# Tuning a minibinder against N5-carboxyaminoimidazole ribonucleotide mutase

The binder in this study covered an exposed β-strand and the neighboring helices and loop of N5-carboxyaminoimidazole ribonucleotide mutase, a bacterial enzyme of purine biosynthesis. This surface mixed many charged side chains with a few leucines and isoleucines.

Target sequence: MAKVAIVMGSKSDLKVMEPARLTLQKFKIKSEERIISAHRNPDKLVAYVREAEKKGIEVFIAGAGKAAHLPGVIAAHTSSPVIGVPVETSDLGGMDSLLSIVQMPRGVPVATVAINGSQNAALLAVQILSIKDKELKKKFEEYKKSLAEPPKKKTEEKDEEPIIDG

Starting binder, 70 residues: DVEFDAELVYDRVFEYIGVSEDDDNNAMTMRYDEDDNTLIVEFFPRRDGRFERYELIFDKDANLLSMRKL

The predicted pose of the binder on its target:
């Protein structure tokens, strides 16, 4: 049973949101991804949120690219935590998405991470879930401990990240 | 870590079901099975005013392994 729903408005957001799925997988937290273009069908998004809660979803991670209203709509229809991931767009580099998430009206909070920061959204979801899960809290503490350790020198410069040059 | 081409899977769902992506056919759920290295898709197209429900299962190379109408 999935505990975290990763919601996005377009297949073009799948790549940006993938680190969230992989991070949750690392912690053995089951998740599902929901792609739904909700700006023309807001009732479908609300129906999904209600279905997800009935299925046991406890945290929503919502990507906000061109459909920047997505995290706010989810937050308006659930009592579960919503974490917004601003997605970089070609227009304003994600600043418009960031502002639309952080400027939520009173009573409807969305926790916000950096532009394209889906890994940290998942880590925040892990922290939330760990409040009542001692095993998960222990895993998260070990994760933080591993960040302080230097990597072993057997993979120096062999696994370079792709450079996007145009 | 198992890498899936989820965008390719997304496109192939429309192709296999035989509908175009539009306001009625734009909702899809993806779940990843680590033990089997499969991507499980639930898709809810609308035909003749009614929502249908499909389950499609893909491998990591986006090859269709199974498809059923629920």
């Amino acid at each position: 049973m999935a505990k975290v729903a990763i919601v996005m408005g377009s297949k073009s957001d799948l790549k940006v949101m993938e680190p969230a799925r992989l991070t949750l997988q690392k912690f053995k937290i089951k998740s599902e991804e929901r792609i739904i273009s909700a700006h023309r069908n807001p009732d479908k998004l609300v129906a999904y949120v209600r279905e997800a809660e009935k299925k046991g979803i406890e945290v929503f991670i919502a990507g906000a690219g061109k459909a920047a209203h997505l995290p706010g709509v989810i937050a308006a229809h659930t009592s579960s935590p919503v974490i917004g991931v601003p997605v970089e767009t070609s227009d304003l580099g994600g600043m418009d998405s960031l502002l639309s998430i952080v400027q939520m009206p009173r009573g409807v909070p969305v926790a916000t991470v950096a532009i394209n920061g889906s890994q940290n959204a998942a880590l925040l979801a892990v922290q939330i879930l760990s409040i009542k899960d001692k095993e998960l809290k222990k895993k998260f503490e070990e994760y933080k401990k591993s960040l302080a350790e230097p990597p072993k020198k057997k993979t120096e410069e062999k696994d370079e990240e792709p450079i996007i040059d145009g | 870590d198992v890498e899936f081409d989820a965008e390719l899977v997304y496109d192939r769902v429309f192709e296999y079901i035989g509908v175009s992506e539009d306001d009625d056919n734009n909702a899809m759920t993806m779940r990843y099975d680590e033990d089997d290295n499969t991507l499980i898709v639930e898709f809810f197209p609308r035909r003749d005013g009614r929502f249908e429900r499909y389950e499609l299962i893909f491998d990591k190379d986006a090859n269709l392994l199974s498809m059923r109408k629920l």

At the outset, the binder's first strand paired with the target strand through backbone hydrogen bonds to Glu33 and Ile35, while its first helix lay against target Lys11 and Leu14. Each variant added mutations to the running best and was compared with it. All structures and effects came from computation, not from experiment.

## 1. V2I/T29K

V2I/T29K was predicted to bind much more weakly than the starting design. Binder Thr29 had hydrogen-bonded to target Arg34 and touched Glu32. Lysine gave up both for a salt bridge to target Glu51, placing its positive charge beside Arg34 and Lys55. That repulsion may have outweighed the new bridge, although binder Ile2 also changed things, adding a backbone hydrogen bond to target Arg21.

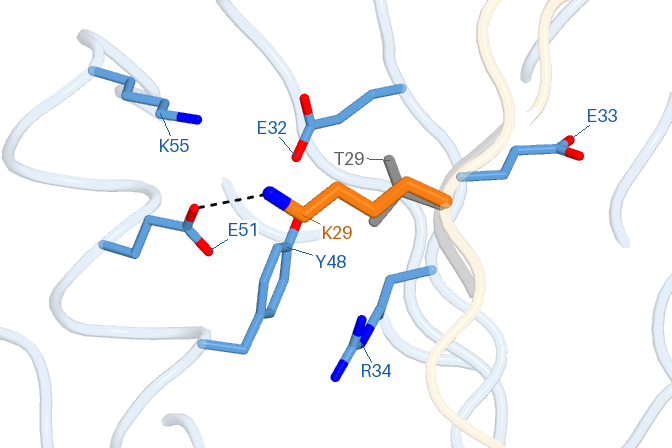
T29K beside target Arg34, Glu51 and Lys55, with the old side chain gray, the new one orange and target residues blue. Dashes in these pictures mark polar contacts in a single prediction; the text follows the consensus of the predictions, so the two can differ.

## 2. F44E

With F44E, predicted affinity increased. Binder Phe44 had rested against target Arg34, and glutamate turned that contact into a salt bridge. Pairing with the arginine apparently outweighed the like charge of target Glu51 nearby. This variant became the running best.

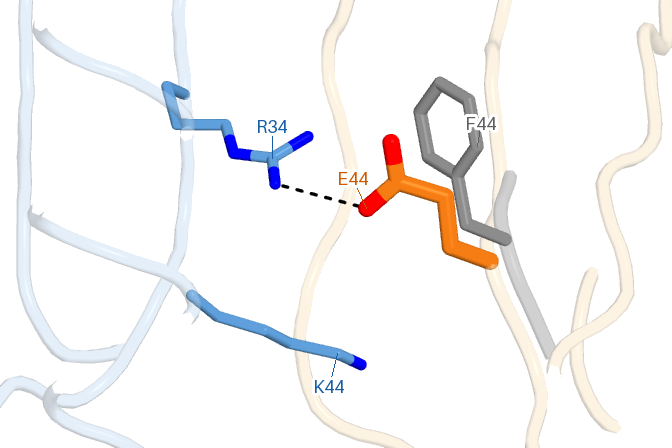
F44E with target Arg34 and Lys44.

## 3. M30S/E34Q

M30S/E34Q was computed to be strongly unfavorable. Binder Ser30 kept the backbone bond to target Glu33 but lost methionine's contact with Ile35, while binder Gln34 no longer leaned on target Gln25. The binder settled differently, and its Tyr32 let go of target Arg21 and Glu33. Lost nonpolar packing was a plausible cause, though the mutations could not be separated.

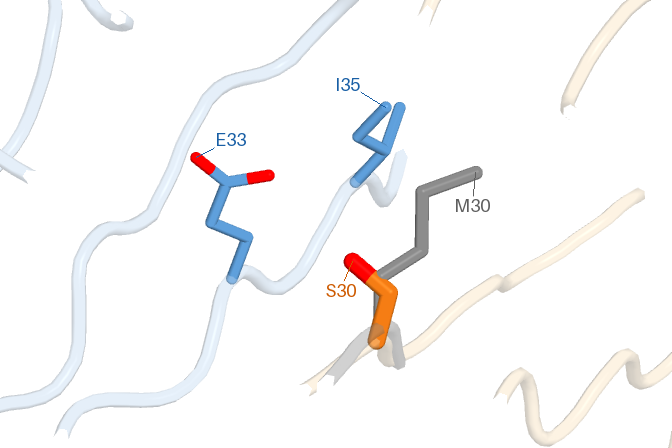
M30S with target Glu33 and Ile35.

## 4. M30I

M30I left predicted affinity essentially unchanged. Like methionine, the binder's isoleucine bonded to the backbone of target Glu33 and touched Ile35, so the two hydrophobic residues seemed interchangeable here. Contacts gained and lost elsewhere apparently balanced, and the running best kept Met30.

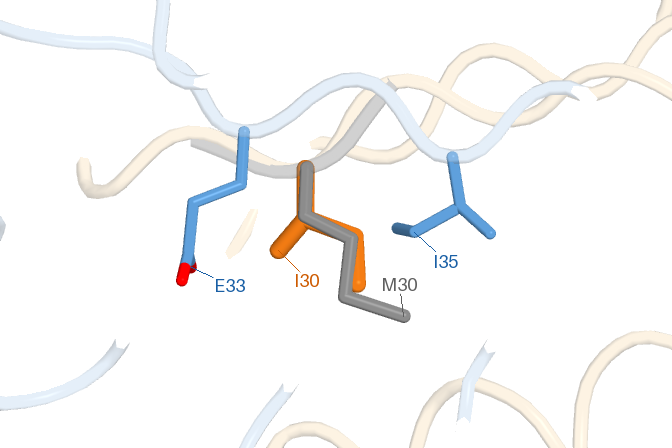
M30I with target Glu33 and Ile35.

## 5. E7L/Y10D

The predicted effect of E7L/Y10D was sharply negative. Binder Tyr10 had spanned target Lys11 and Ile35, whereas aspartate formed a salt bridge with the lysine but no longer reached the isoleucine. Binder position 7 traded target Leu14 for Lys15, and the whole binder moved. The extra charge pair probably could not replace the hydrophobic coverage.

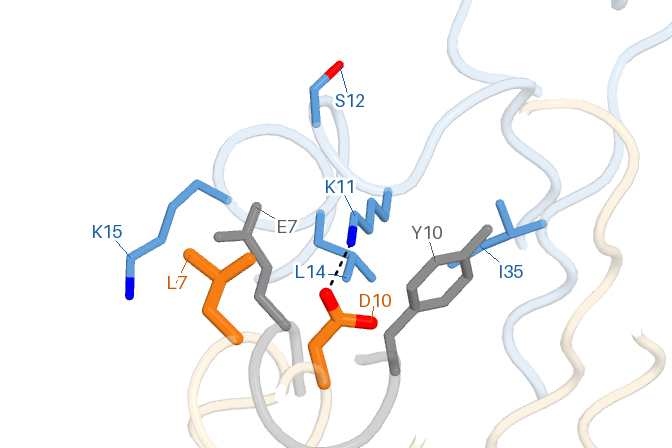
E7L and Y10D near target Lys11, Leu14, Lys15 and Ile35.

## 6. F4Y/F51E

F4Y/F51E was expected to enhance affinity. Binder Phe4 had made no lasting contact, but tyrosine, with its added hydroxyl, hydrogen-bonded to target Arg21 and Glu33 and lay against the arginine. At binder position 51, glutamate replaced a ring's contact with target Lys44 by a salt bridge. The binder's N-terminus also gained backbone bonds to target Arg21 and Gln25. Either mutation could have driven the gain, and both were carried forward.

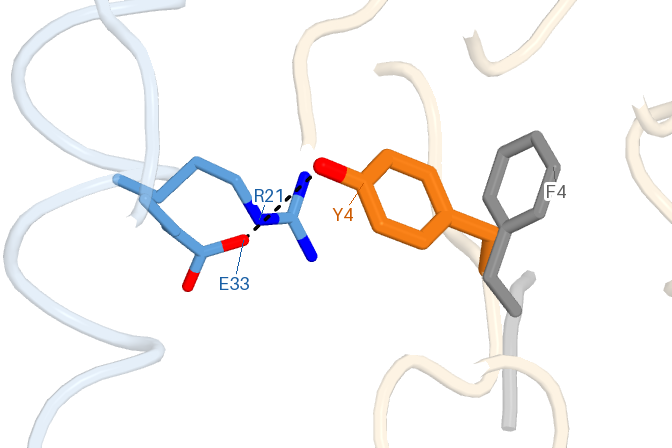
F4Y with target Arg21 and Glu33.

## 7. E3Y/M30I

The E3Y/M30I variant was predicted to bind more tightly. Binder Glu3 had not engaged the target, while tyrosine laid its ring against target Leu22. Binder Ile30 simply preserved the backbone bond to target Glu33. Since M30I alone had been neutral in an earlier background, Tyr3 was the likelier contributor. Both mutations joined the running best.

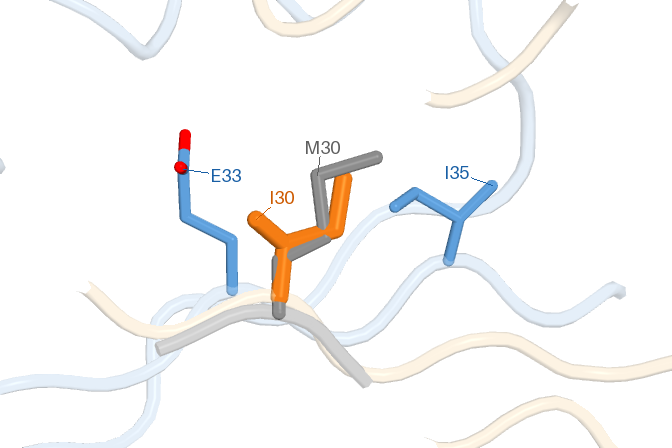
M30I with target Glu33 and Ile35.

## 8. Y4N/E44K

Predicted affinity decreased steeply with Y4N/E44K. Binder Asn4 lost tyrosine's hydrogen bonds to target Arg21 and Glu33 and only grazed Glu18. Reversing the charge at binder position 44 removed the salt bridge to target Arg34. The binder repositioned and its N-terminal backbone bonds broke, consistent with the loss of anchors at both sites.

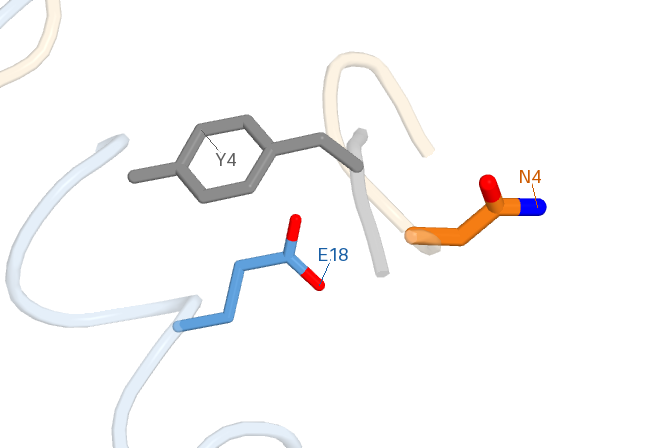
Y4N near target Glu18, with the old binder overlaid on the new pose.

## 9. A6S/V19L

A6S/V19L was computed to be roughly neutral. Binder Ser6 kept alanine's contact with target Leu14 and added a hydrogen bond to Glu33, while binder position 19 stayed out of the interface. Binder Tyr3 exchanged target Leu22 for Glu18, suggesting an adaptable N-terminus. Neither mutation was kept.

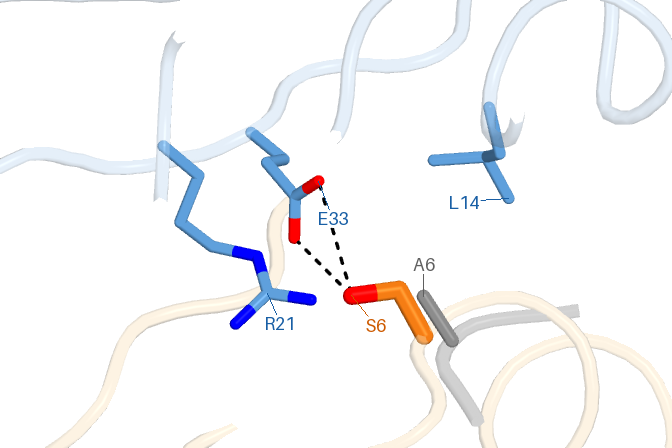
A6S with target Leu14, Arg21 and Glu33.

## 10. A6S

On its own, A6S also made no clear difference to predicted affinity. The binder's serine again hydrogen-bonded to target Glu33, but binder Tyr4 lost its side-chain bond to target Arg21 and gained a backbone one. The polar network seemed to be rearranged rather than strengthened, and Ala6 stayed.

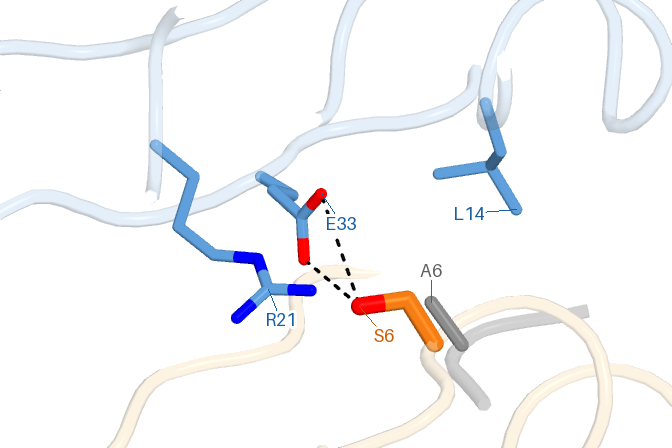
A6S with target Leu14, Arg21 and Glu33.

## 11. D1S/L39V

D1S/L39V was predicted to bind about as tightly as the running best. Binder Asp1 had touched target Lys26, whereas serine merely brushed Gln25. Binder position 39 had no regular target partner before or after. The terminal contact appeared dispensable, and the variant was set aside.

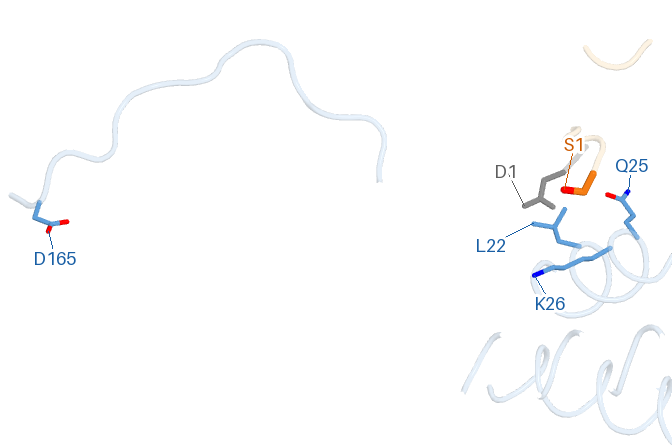
D1S near target Leu22, Gln25 and Lys26.

## 12. D24G/E55L

The predicted effect of D24G/E55L was negligible. Glycine removed binder Asp24's salt bridge to target Arg40 but kept its backbone bond to Asn41, and binder position 55 remained away from the target. Exposed salt bridges compete with water, which may explain why this one mattered little. The running best was unchanged.

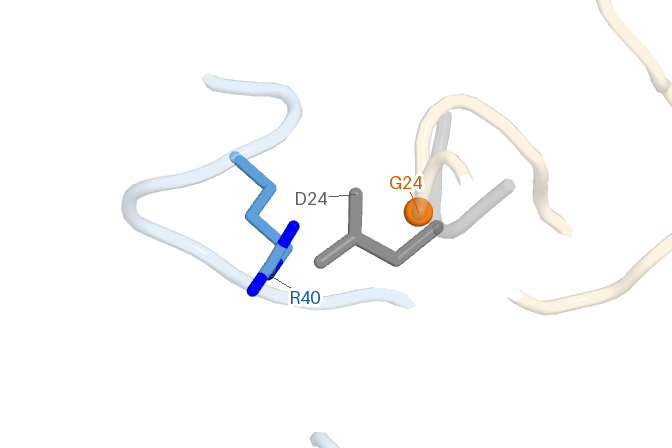
D24G with target Arg40.

## 13. Y3V/I30R

Y3V/I30R was expected to reduce affinity. Binder Val3 only skimmed target Leu22, where tyrosine had rested. Binder Arg30 kept the backbone pairing, formed a salt bridge with target Glu33 and touched Ile35, but binder Tyr4 lost its hydrogen bond to target Arg21. Either the missing ring or a charge beside the nonpolar patch could have been costly.

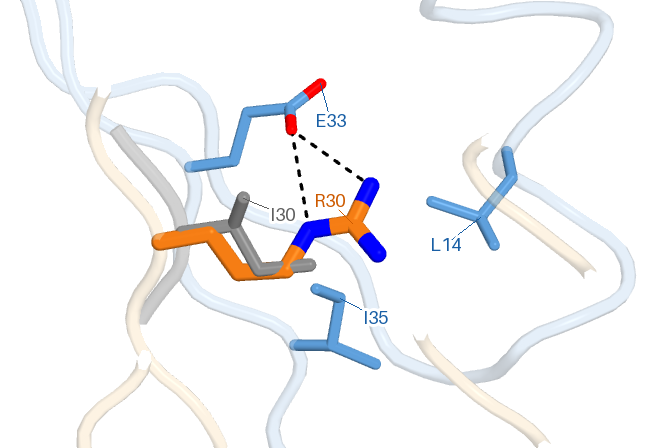
I30R with target Leu14, Glu33 and Ile35.

## 14. A6R/Y10Q

A6R/Y10Q was predicted to bind far more weakly. Where binder Ala6 had touched only target Leu14, arginine reached Glu18 and Glu33 with salt bridges but came close to the positive Arg21. Binder Gln10 retained target Lys11 and lost Ile35, and the N-terminus slipped from target Leu22 and Gln25. Crowding, repulsion and lost packing may all have contributed.

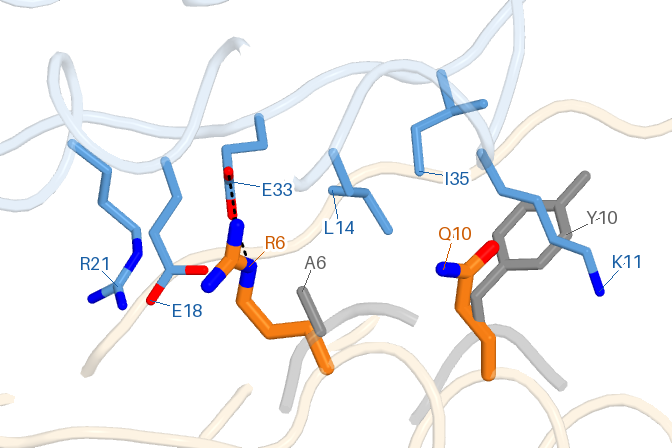
A6R and Y10Q among target Lys11, Leu14, Glu18, Arg21, Glu33 and Ile35.

## 15. N26P/T29S

N26P/T29S was computed to be unfavorable. Binder Ser29 preserved the hydrogen bond to target Arg34 but, lacking threonine's methyl group, lost contact with Glu32. Binder position 26 was marginal to the interface either way, yet neighboring Asn25 lost its backbone bond to target Lys44, perhaps because proline constrained the loop.

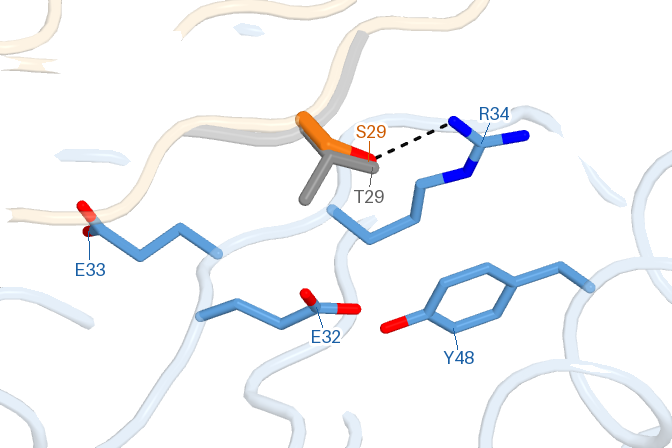
T29S with target Glu32, Glu33, Arg34 and Tyr48.

## 16. E21T/R53M

With E21T/R53M, predicted affinity decreased. The mutations erased the salt bridges from binder Glu21 to target Lys11 and from binder Arg53 to target Glu51, and neither replacement found a partner. The bridge from the binder's own Glu51 to target Lys44 also disappeared. These charge pairs probably mattered collectively.

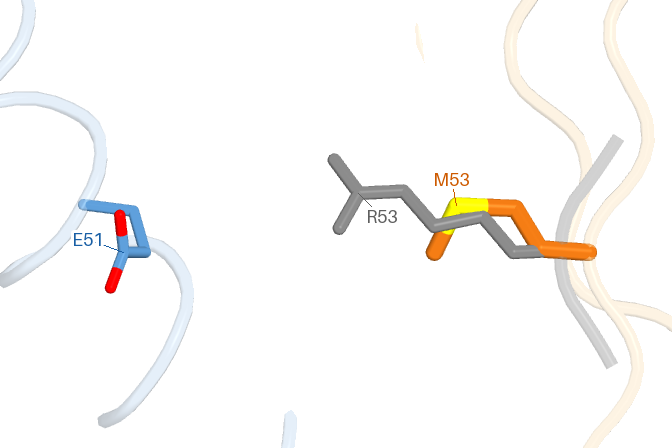
R53M with target Glu51.

## 17. Y10W/E51S

For Y10W/E51S, the predicted effect was negative. Binder Trp10 covered target Lys11 and Ile35 as tyrosine had, while binder Ser51 gave up the salt bridge to target Lys44. The missing bridge was the more visible explanation, although a cost from the larger ring could not be excluded.

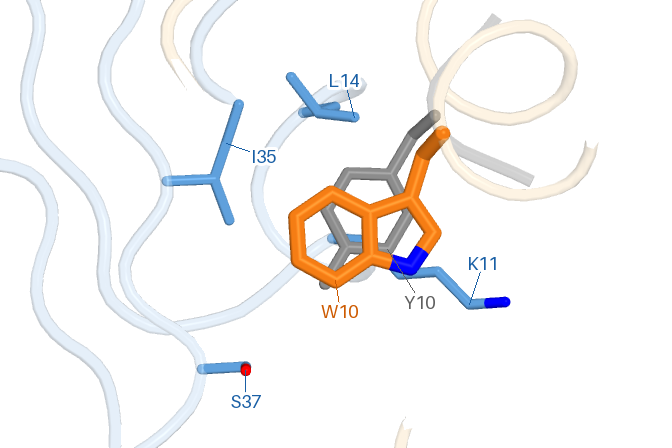
Y10W with target Lys11, Leu14, Ile35 and Ser37.

## 18. D23Q

D23Q had no appreciable effect on predicted affinity. Binder Asp23 had paired with target Arg40 in the starting design, but Asp24 filled that role in the running best. Neither aspartate nor glutamine at position 23 now engaged the target, and the mutation was not kept.

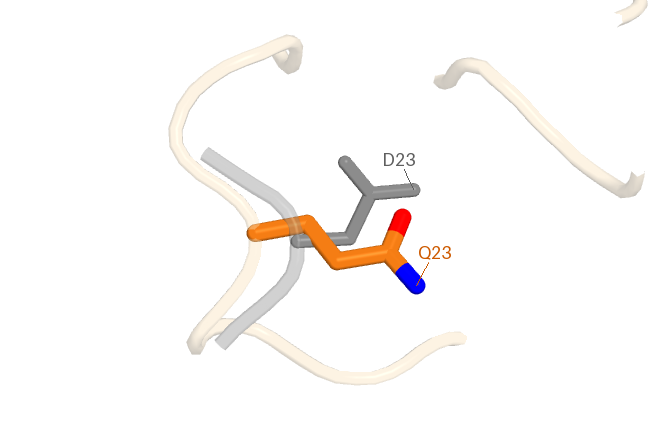
D23Q, with no target residue near enough to draw.

## 19. Y10I/E51Y

Y10I/E51Y was predicted to bind more weakly. Binder Ile10 maintained contact with target Lys11 and Ile35. Binder Tyr51 lay against target Lys44 and hydrogen-bonded to Asn41, but could not form a salt bridge, and binder Arg53 lost its bridge to target Glu51. This again suggested a preference for an acid at binder position 51, though position 10 had changed too.

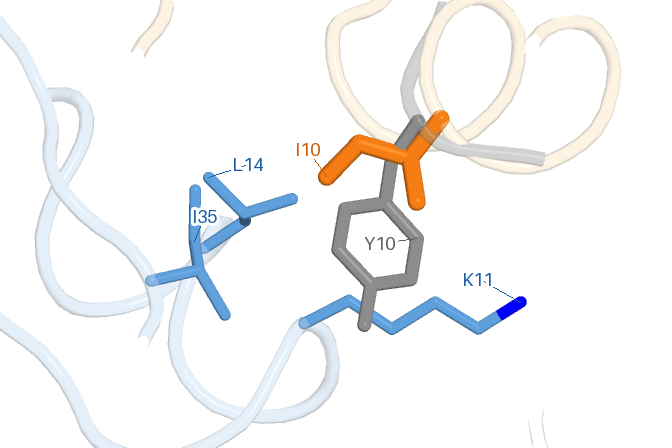
Y10I with target Lys11, Leu14 and Ile35.

## What the target wants from a binder

The best design overall was variant 7, carrying E3Y/F4Y/M30I/F44E/F51E. It was predicted to bind much more tightly than the start, with a confidently modelled interface.

Final binder: DVYYDAELVYDRVFEYIGVSEDDDNNAMTIRYDEDDNTLIVEFEPRRDGREERYELIFDKDANLLSMRKL

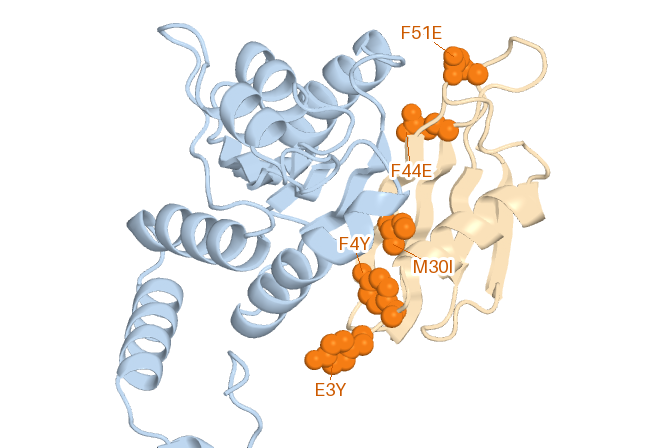
The final complex, with the target pale blue, the binder pale orange and side chains that differ from the start as orange spheres.

The predictions favored a paired strand flanked by nonpolar packing and well-placed charges. Binder positions 28 and 30 supplied backbone bonds to target Ile35 and Glu33, with methionine or isoleucine suiting position 30. Binder Thr29 fitted beside target Glu32 and Arg34. On the helical side, the favored binder residues were Tyr3 near target Leu22, Tyr4 linking target Arg21 and Glu33, a small residue at position 6, and Tyr10 across target Lys11 and Ile35.

Among charges, the clearest evidence supported binder Glu44 opposite target Arg34. Paired mutations also pointed to binder Glu51 facing target Lys44, binder Glu21 facing target Lys11, and binder Arg53 facing target Glu51. Binder positions 1, 23 and 24 appeared tolerant.

The predictions argued against lysine near target Arg34, arginine at binder position 6, and polar replacements at binder positions 10 and 30, although all were tested alongside other mutations. New salt bridges were favored where an acid met target Arg34 or Lys44, but not in variants that gave up existing packing to make one.